# Substitutions in a minibinder against cysteine desulfurase

The target is cysteine desulfurase: MIYLDNAATSFPKPESVYVAMDRFARTSLANPGRSGHKMALESEHALSDARHRLNRFFNGRDADRWAFTLNCTDALNMAFKGVLNDGDHVITTDLEHNSVSRPLVALAQAGRITLTRVPADAGGSIDPEAIRAAIGPKTRLIAMTHASNVLGTVQPIADVGRIAREHDLLFLVDAAQTAGAFPLDIQAANIDLLAFPGHKSLLGPTGSGALFVGPRATLRPWREGGTGGDSLTPTQPTDFPHHLEGGTPNVLGVVGLIAGLDFVEEKGVEAIHRHEQALCERLRAALVELPGFELFGHADPARRVSALSFRCEVLAAPELAGLLDQSFNIAVRPGLHCAPYIHKALGTAPDGLVRVSPGAFNTEADIDHLVDALKQITGTV

The starting minibinder is: MRLVKRLPDETPEERRERRREAVEELAERIREYRRERGLDPDSALSFLYRLLDRFDEEDAEAER

Co-folded model of the target and the binder:
């Protein structure tokens, strides 16, 4: 199987991720706690170390202000439902994944907030001045993806973060497509809330994710329950890191996530980005020469993460992807990629596009095999 | 033959014959592609033939 669906989840993981998770599960995995036995203490240290590692990697100000989550969707719901008040106005974009759009639309339909959605241009870029123009007297939050999971186009989040800071707004970034694959600096972009999954470019397992909560953001509790800390206080603790935690955390998933982060740091985010960008460019250059393919996204490969989307005049996206999978043993992702607004804007709904997303372990040979399969399917041999 | 759902100025019979011929040509290319990669060349053709059948069914529905 040639696997080119890394924008949905990364595969394979580095061998060190499998080894670290298996070893920890067999030797040290316990319910974490500061005053427990050696295994409980080691599990607590794994969480604490992970917070420090994420804080250093993303240049956060306070390692305690990291919450571990089930995934990015969990982190985004925690952020939106924790920070927004009745009457708030939120600015978002056409590029967003349903994990951003659905909680906001649900709140807006319930009459609790108002929502403005700024359109992307044809290349998948948001104009920061269009965001500024949408600011009103009730505006509290700007929420946007760092990069489109459909088009790969990286957004000018530093410019948007500056605008948010100038107007005393909170800035939330969905980093699902950039965490581990593209440089990201919480302080440089004035990010108040950062959400990402562990299982994409950070190369951790499914069931892992994180939310960073900056000092300007005050969140109501999301889950309320046991935290492994102050048991006598009758309500959820207000101190980080426990404030947004509840129940036994996924220590094993966090161990795997940090092993993935180790690999990312060793290879270097810039090197991973260049590798994935080169593979996407190899595919794009080949598809431009093939009749009947329509490519979407920014023309400059330096402006994209590892997602290249296209359609074919011969077969609709689900049919093409099904044939690639079943007959050619190549995994790609068809459809709307849980991002319906950009597909509507592009005129690609309801069939959507085929998305190809090379990862850190993909090769030029994988791309060449895909191109050959596409030639066979369309008869351009 | 190219596997294209529809072309202009085809009769329904011409369309079905073209698509069938294109599917048989593609099936042979799939067999060769899989053989070269050490995969079973014959086990992966059912999706392709189901796709052809679905196209014919859609045409029949449109003519009703």
């Amino acid at each position: 199987m040639i696997y080119l669906d890394n924008a949905a989840t990364s595969f394979p993981k580095p061998e060190s991720v499998y080894v670290a998770m298996d070893r920890f599960a067999r030797t040290s995995l316990a319910n974490p706690g500061r005053s427990g036995h050696k295994m409980a203490l080691e599990s607590e240290h794994a969480l604490s170390d992970a917070r420090h590692r994420l804080n250093r990697f993303f240049n956060g100000r306070d390692a305690d202000r990291w919450a571990f989550t089930l995934n990015c969707t969990d982190a985004l719901n925690m952020a939106f439902k924790g920070v927004l008040n009745d009457g708030d106005h939120v600015i978002t974009t056409d590029l967003e994944h349903n994990s951003v759009s659905r909680p906001l639309v649900a709140l807006a339909q319930a009459g609790r907030i108002t929502l403005t959605r700024v359109p992307a241009d044809a290349g998948g870029s948001i104009d920061p001045e269009a965001i500024r123009a949408a600011i009103g007297p009730k505006t509290r939050l700007i929420a946007m993806t760092h990069a489109s999971n459909v088009l790969g186009t990286v957004q000018p989040i530093a410019d948007v973060g500056r605008i948010a800071r100038e107007h005393d707004l909170l800035f939330l970034v969905d980093a699902a497509q950039t965490a581990g694959a593209f440089p990201l600096d919480i302080q440089a972009a004035n990010i108040d809330l950062l959400a990402f999954p562990g299982h994409k470019s950070l190369l951790g397992p499914t069931g892992s994710g994180a939310l960073f909560v900056g000092p300007r953001a005050t969140l109501r509790p999301w889950r309320e329950g046991g935290t492994g800390g102050d048991s006598l206080t009758p309500t959820q603790p207000t101190d980080f890191p426990h404030h947004l935690e509840g129940g036994t955390p996924n220590v094993l998933g966090v161990v795997g996530l940090i092993a993935g982060l180790d690999f990312v740091e060793e290879k270097g985010v810039e090197a991973i980005h260049r590798h994935e960008q080169a593979l996407c460019e190899r595919l794009r250059a080949a598809l431009v020469e093939l009749p009947g393919f329509e490519l979407f996204g920014h023309a400059d490969p330096a402006r994209r993460v590892s997602a290249l989307s296209f359609r074919c005049e011969v077969l609709a996206a689900p049919e093409l992807a099904g044939l690639l999978d079943q007959s050619f043993n190549i995994a790609v992702r068809p459809g709307l990629h849980c991002a319906p607004y950009i597909h509507k804007a592009l005129g690609t709904a309801p069939d959507g596009l085929v998305r190809v997303s090379p990862g850190a372990f993909n090769t030029e040979a994988d791309i060449d095999h895909l191109v050959d399969a596409l030639k066979q399917i369309t008869g351009t041999v | 033959m190219r596997l294209v759902k529809r072309l202009p100025d085809e009769t329904p019979e011409e369309r079905r014959e073209r698509r069938r011929e294109a599917v048989e040509e593609l099936a042979e290319r799939i067999r060769e592609y899989r053989r070269e990669r050490g995969l079973d060349p014959d086990s992966a053709l059912s999706f392709l033939y189901r796709l052809l059948d679905r196209f014919d069914e859609e045409d029949a529905e449109a003519e009703r």

All structures and binding outcomes here come from computation, and none has been measured.

## Trial 1: L to P at position 26

L26, in the binder's first helix, rests against target I377. True or false: with proline here, the variant binds about as well as the starting design?

Prediction: False; it binds far worse, and the starting design remains the current lead.

The variant has no reliable placement on the target. Proline lacks a backbone NH, so it probably disrupts the helix as well as removing leucine's hydrophobic contact.

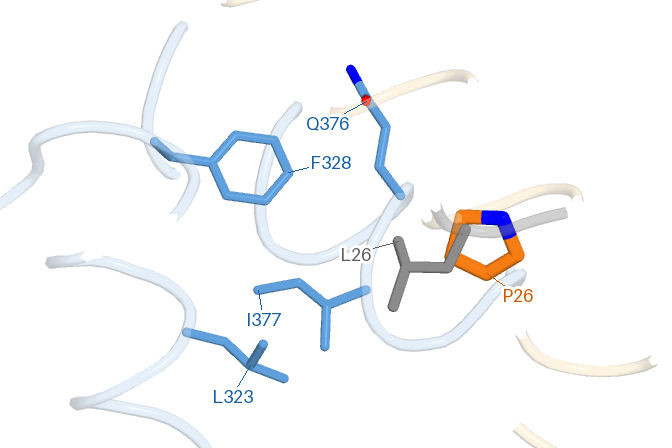
L to P at position 26 near target L323, F328, Q376 and I377, with the old side chain gray, the new one orange and target residues blue. Each close-up shows one of several predicted models, with close polar atoms joined by dashes; a bond that most other predictions lack is treated as absent in the text.

## Trial 2: I to N at position 30

Binder I30, also in the first helix, lies against target S327 and F328. Does asparagine raise binding?

Prediction: It doesn't; it lowers binding sharply, and the substitution is dropped.

No dependable bound structure emerges. A polar amide is probably a poor replacement for a hydrocarbon side chain beside the target's aromatic ring.

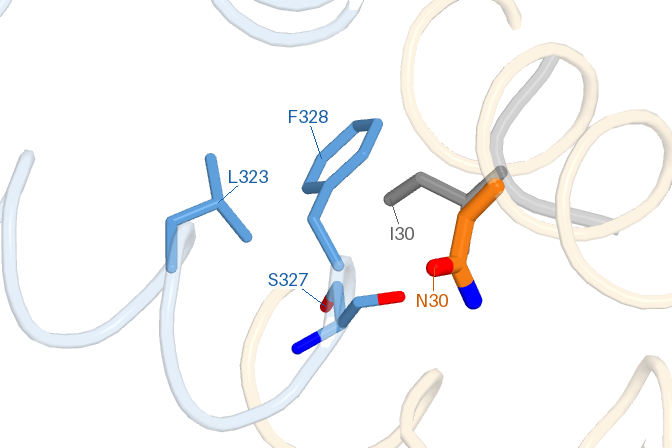
I to N at position 30, overlaid on the current lead's pose, with target L323, S327 and F328.

## Trial 3: Y to M at position 33

Y33, in the binder's first helix, nestles against target F328 and A373. Does methionine make this a weaker binder?

Prediction: Yes, weaker, so Y33 stays.

M33 only grazes F328. Binder I30 and R34 also lose their contacts with target S327, and binder R37 loses its salt bridge to target D372. The broad, rigid ring may steady this stretch of interface in a way that flexible methionine cannot.

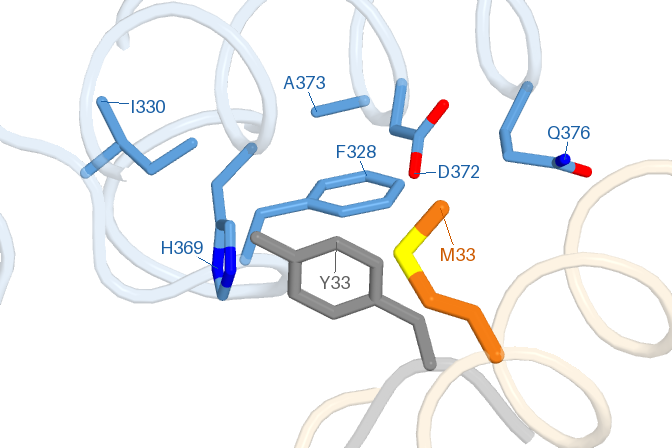
Y to M at position 33, with target F328, I330, H369, D372, A373 and Q376.

## Trial 4: I to P at position 30

This trial returns to binder I30, the neighbor of target S327 and F328. Does a proline variant outperform the current lead at binding?

Prediction: No, it underperforms by a wide margin, and I30 is retained.

Again the binder cannot be placed with confidence. Asparagine and proline both lack isoleucine's hydrophobic shape and both suit the middle of a helix poorly, so either packing or helix stability could explain the two results.

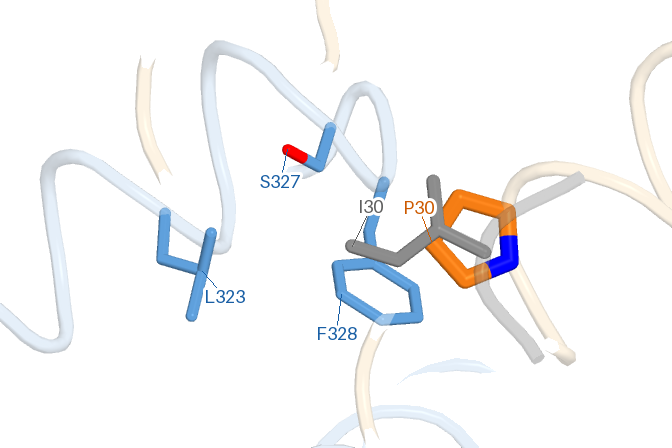
I to P at position 30, overlaid on the current lead's pose, with target L323, S327 and F328.

## Trial 5: F to W at position 55

F55, in the binder's second helix, sits against target L315 and E319. What is your verdict on tryptophan: a help, a hindrance or neither for binding?

Prediction: A help, and this variant becomes the current lead.

W55 keeps both contacts and adds a hydrogen bond to E319, while binder V4 settles against target V314. Tryptophan likely suits this mixed patch because it offers a hydrophobic face to the leucine and a ring NH to the glutamate.

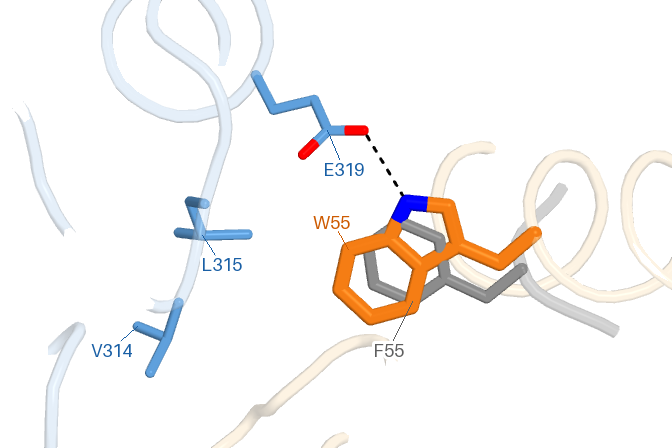
F to W at position 55, with target V314, L315 and E319.

## Trial 6: R to Y at position 37

R37, in the binder's first helix, forms a salt bridge with target D372. True or false: with tyrosine here, the variant and the current lead bind about equally?

Prediction: False; the variant binds better and takes over as the current lead.

Y37 lies against target H369 and hydrogen-bonds to D372. Ring packing combined with a hydroxyl bond seems to be worth more here than the charge pair.

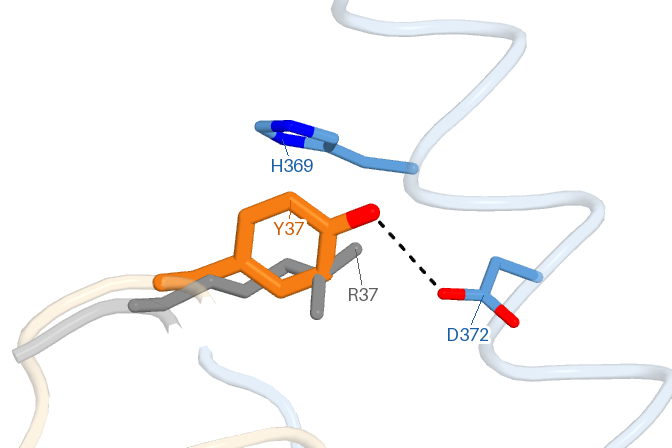
R to Y at position 37, with target H369 and D372.

## Trial 7: E to A at position 32 and A to G at position 44

Binder E32, in the first helix, makes no lasting contact with the target. Binder A44, in the loop between the helices, hydrogen-bonds through its backbone to target S327. Do these substitutions together raise binding?

Prediction: They do, by a large margin, and both enter the current lead.

A32 still has no stable contact, G44 keeps the backbone bond, and binder L39 now meets target N329. Glycine may let the loop settle closer, and alanine may favor the helix, but neither is tested alone, so the credit cannot be assigned.

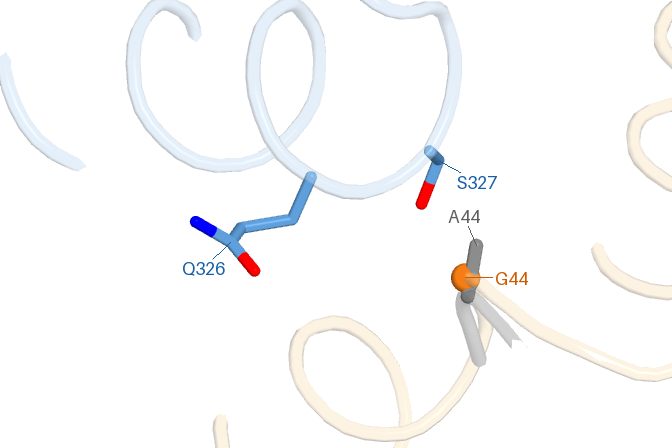
A to G at position 44, with target Q326 and S327.

## Trial 8: F to L at position 47

F47, in the binder's second helix, spreads across target E319, G322, L323 and Q326. Does leucine weaken binding?

Prediction: Yes, binding is weaker, so F47 stays.

Of that packing, L47 keeps only G322. Its backbone hydrogen-bonds to Q326, as do binder R34 and S46. However, binder Y33 loses its packing with target A373 and its bond to the target's H369 backbone, and binder Y37 loses its bond to target D372. Leucine probably covers too little of the surface exposed by the target's glycine, letting the binder shift.

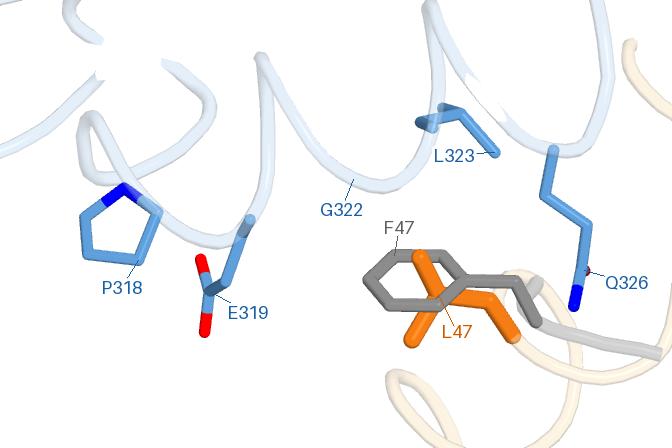
F to L at position 47, with target P318, E319, G322, L323 and Q326.

## Trial 9: R to E at position 29

R29, in the binder's first helix, lies along target Q376 and hydrogen-bonds to its backbone. Does a glutamate variant bind better than the current lead?

Prediction: No, it underperforms and is set aside.

E29 only brushes Q376, likely because it is shorter and cannot donate a hydrogen bond to a backbone carbonyl. Binder M1 picks up target V314 and T378, and binder R2 bonds to the Q376 backbone, but binder Y33 and Y37 suffer the same losses as in trial 8.

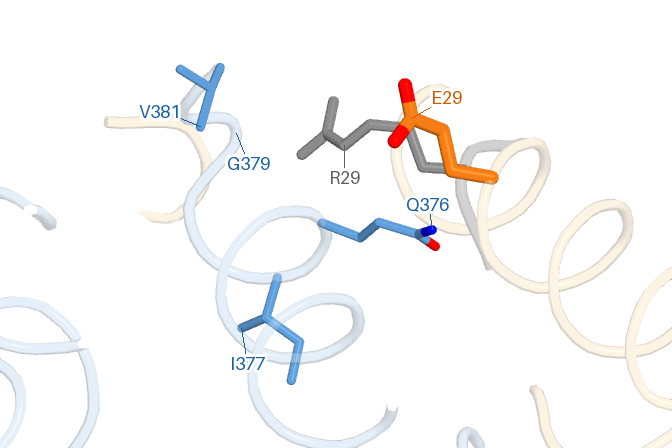
R to E at position 29, with target Q376, I377, G379 and V381.

## Trial 10: V to A at position 4

V4, in the binder's N-terminal loop, touches target V314. Would you call alanine a help, a hindrance or neither?

Prediction: Neither, really; binding is about the same, and the current lead keeps V4.

The smaller A4 hardly reaches V314, which suggests that this contact contributes little.

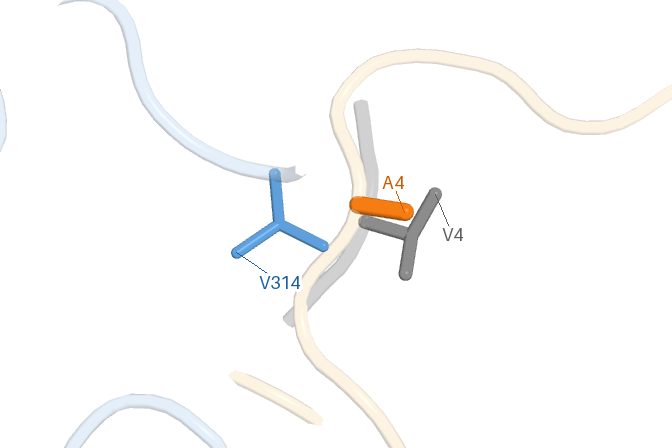
V to A at position 4, with target V314.

## Trial 11: E to F at position 36

E36, in the binder's first helix, sits close to target D372, which is also negatively charged. True or false: a phenylalanine variant binds about as well as the current lead?

Prediction: False; it binds far worse, so E36 remains.

The binder adopts a different pose, in which F36 has no consistent target partner. Removing a repulsion might seem useful, and the contacts do not explain this result.

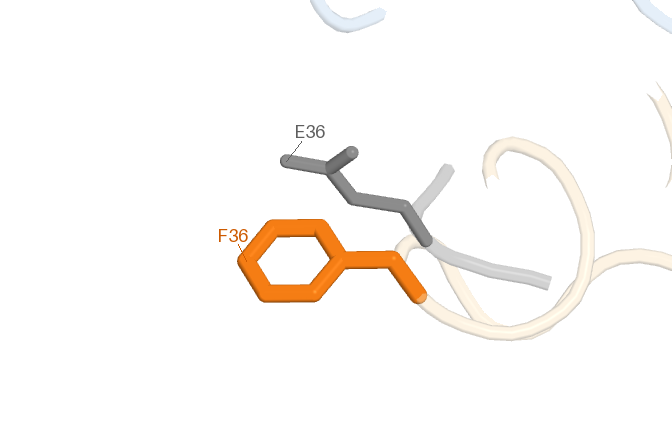
E to F at position 36, with the current lead overlaid on the variant's pose and no target residue near enough to draw.

## Trial 12: L to A at position 39

L39, in the binder's connecting loop, leans on target N329. Does alanine increase binding?

Prediction: It doesn't; it lowers binding, and L39 is kept.

A39 makes no sustained target contact, and binder Y33 loses its bond to the target's H369 backbone. Leucine's reach probably helps anchor the loop and the adjoining helix.

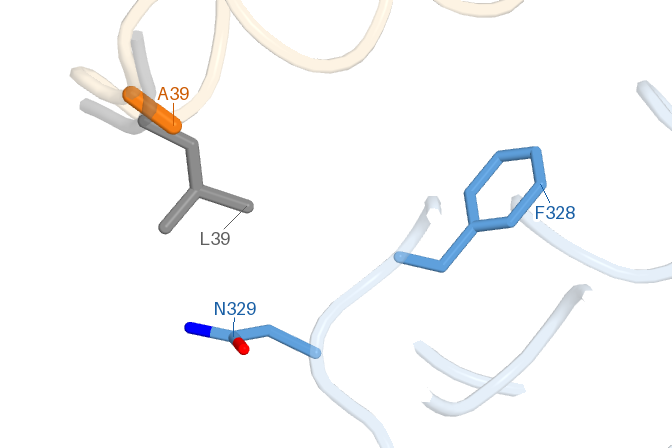
L to A at position 39, with target F328 and N329.

## Trial 13: R to Q at position 2

R2, in the binder's N-terminal loop, only skims target P291, E313 and T378. Does glutamine leave the binder weaker?

Prediction: No, binding is essentially unchanged, and the current lead stands.

Q2 hydrogen-bonds to the T378 backbone, but a bond from a presumably mobile, exposed terminus may add little.

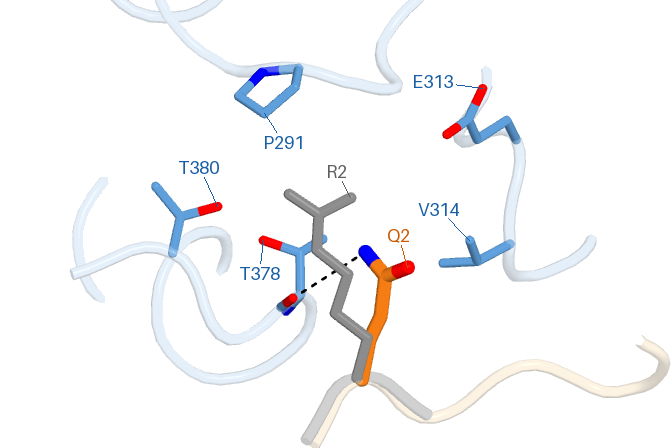
R to Q at position 2, with target P291, E313, V314, T378 and T380.

## What this target wants from a binder

The best design carries E to A at position 32, R to Y at position 37, A to G at position 44 and F to W at position 55. It has a confidently modelled interface and is predicted to bind far better than the starting design.

Its sequence is: MRLVKRLPDETPEERRERRREAVEELAERIRAYRREYGLDPDSGLSFLYRLLDRWDEEDAEAER

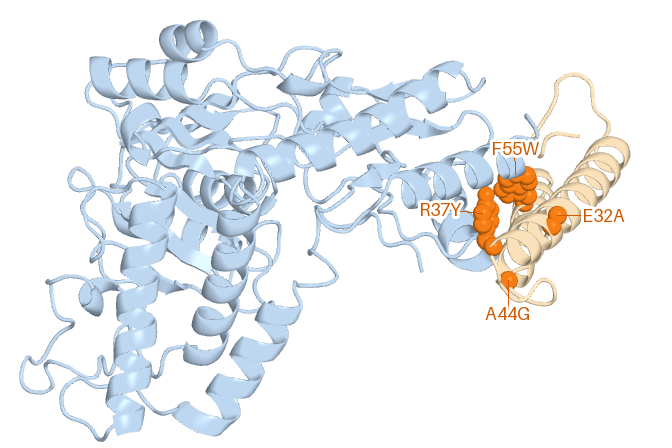
The whole final complex, with the target pale blue, the binder pale orange and the side chains that differ from the start as orange spheres.

The predictions favor hydrophobic packing against the target's helices, with binder I30 and Y33 at target F328, and binder F47 across target G322 and L323. Near the target's acidic residues, they favor aromatic side chains that also donate hydrogen bonds: binder Y37 at target D372 and binder W55 at target E319.

They also favor a long donor, binder R29, at target Q376, and the reach of binder L39 toward target N329. Binder A32 and G44 are supported only as a pair, while positions 2 and 4 tolerate the substitutions tried.

On the same predictions, the things to avoid in the binder are proline at 26 or 30, asparagine at 30, glutamate at 29, phenylalanine at 36, and smaller side chains at 33, 39 or 47.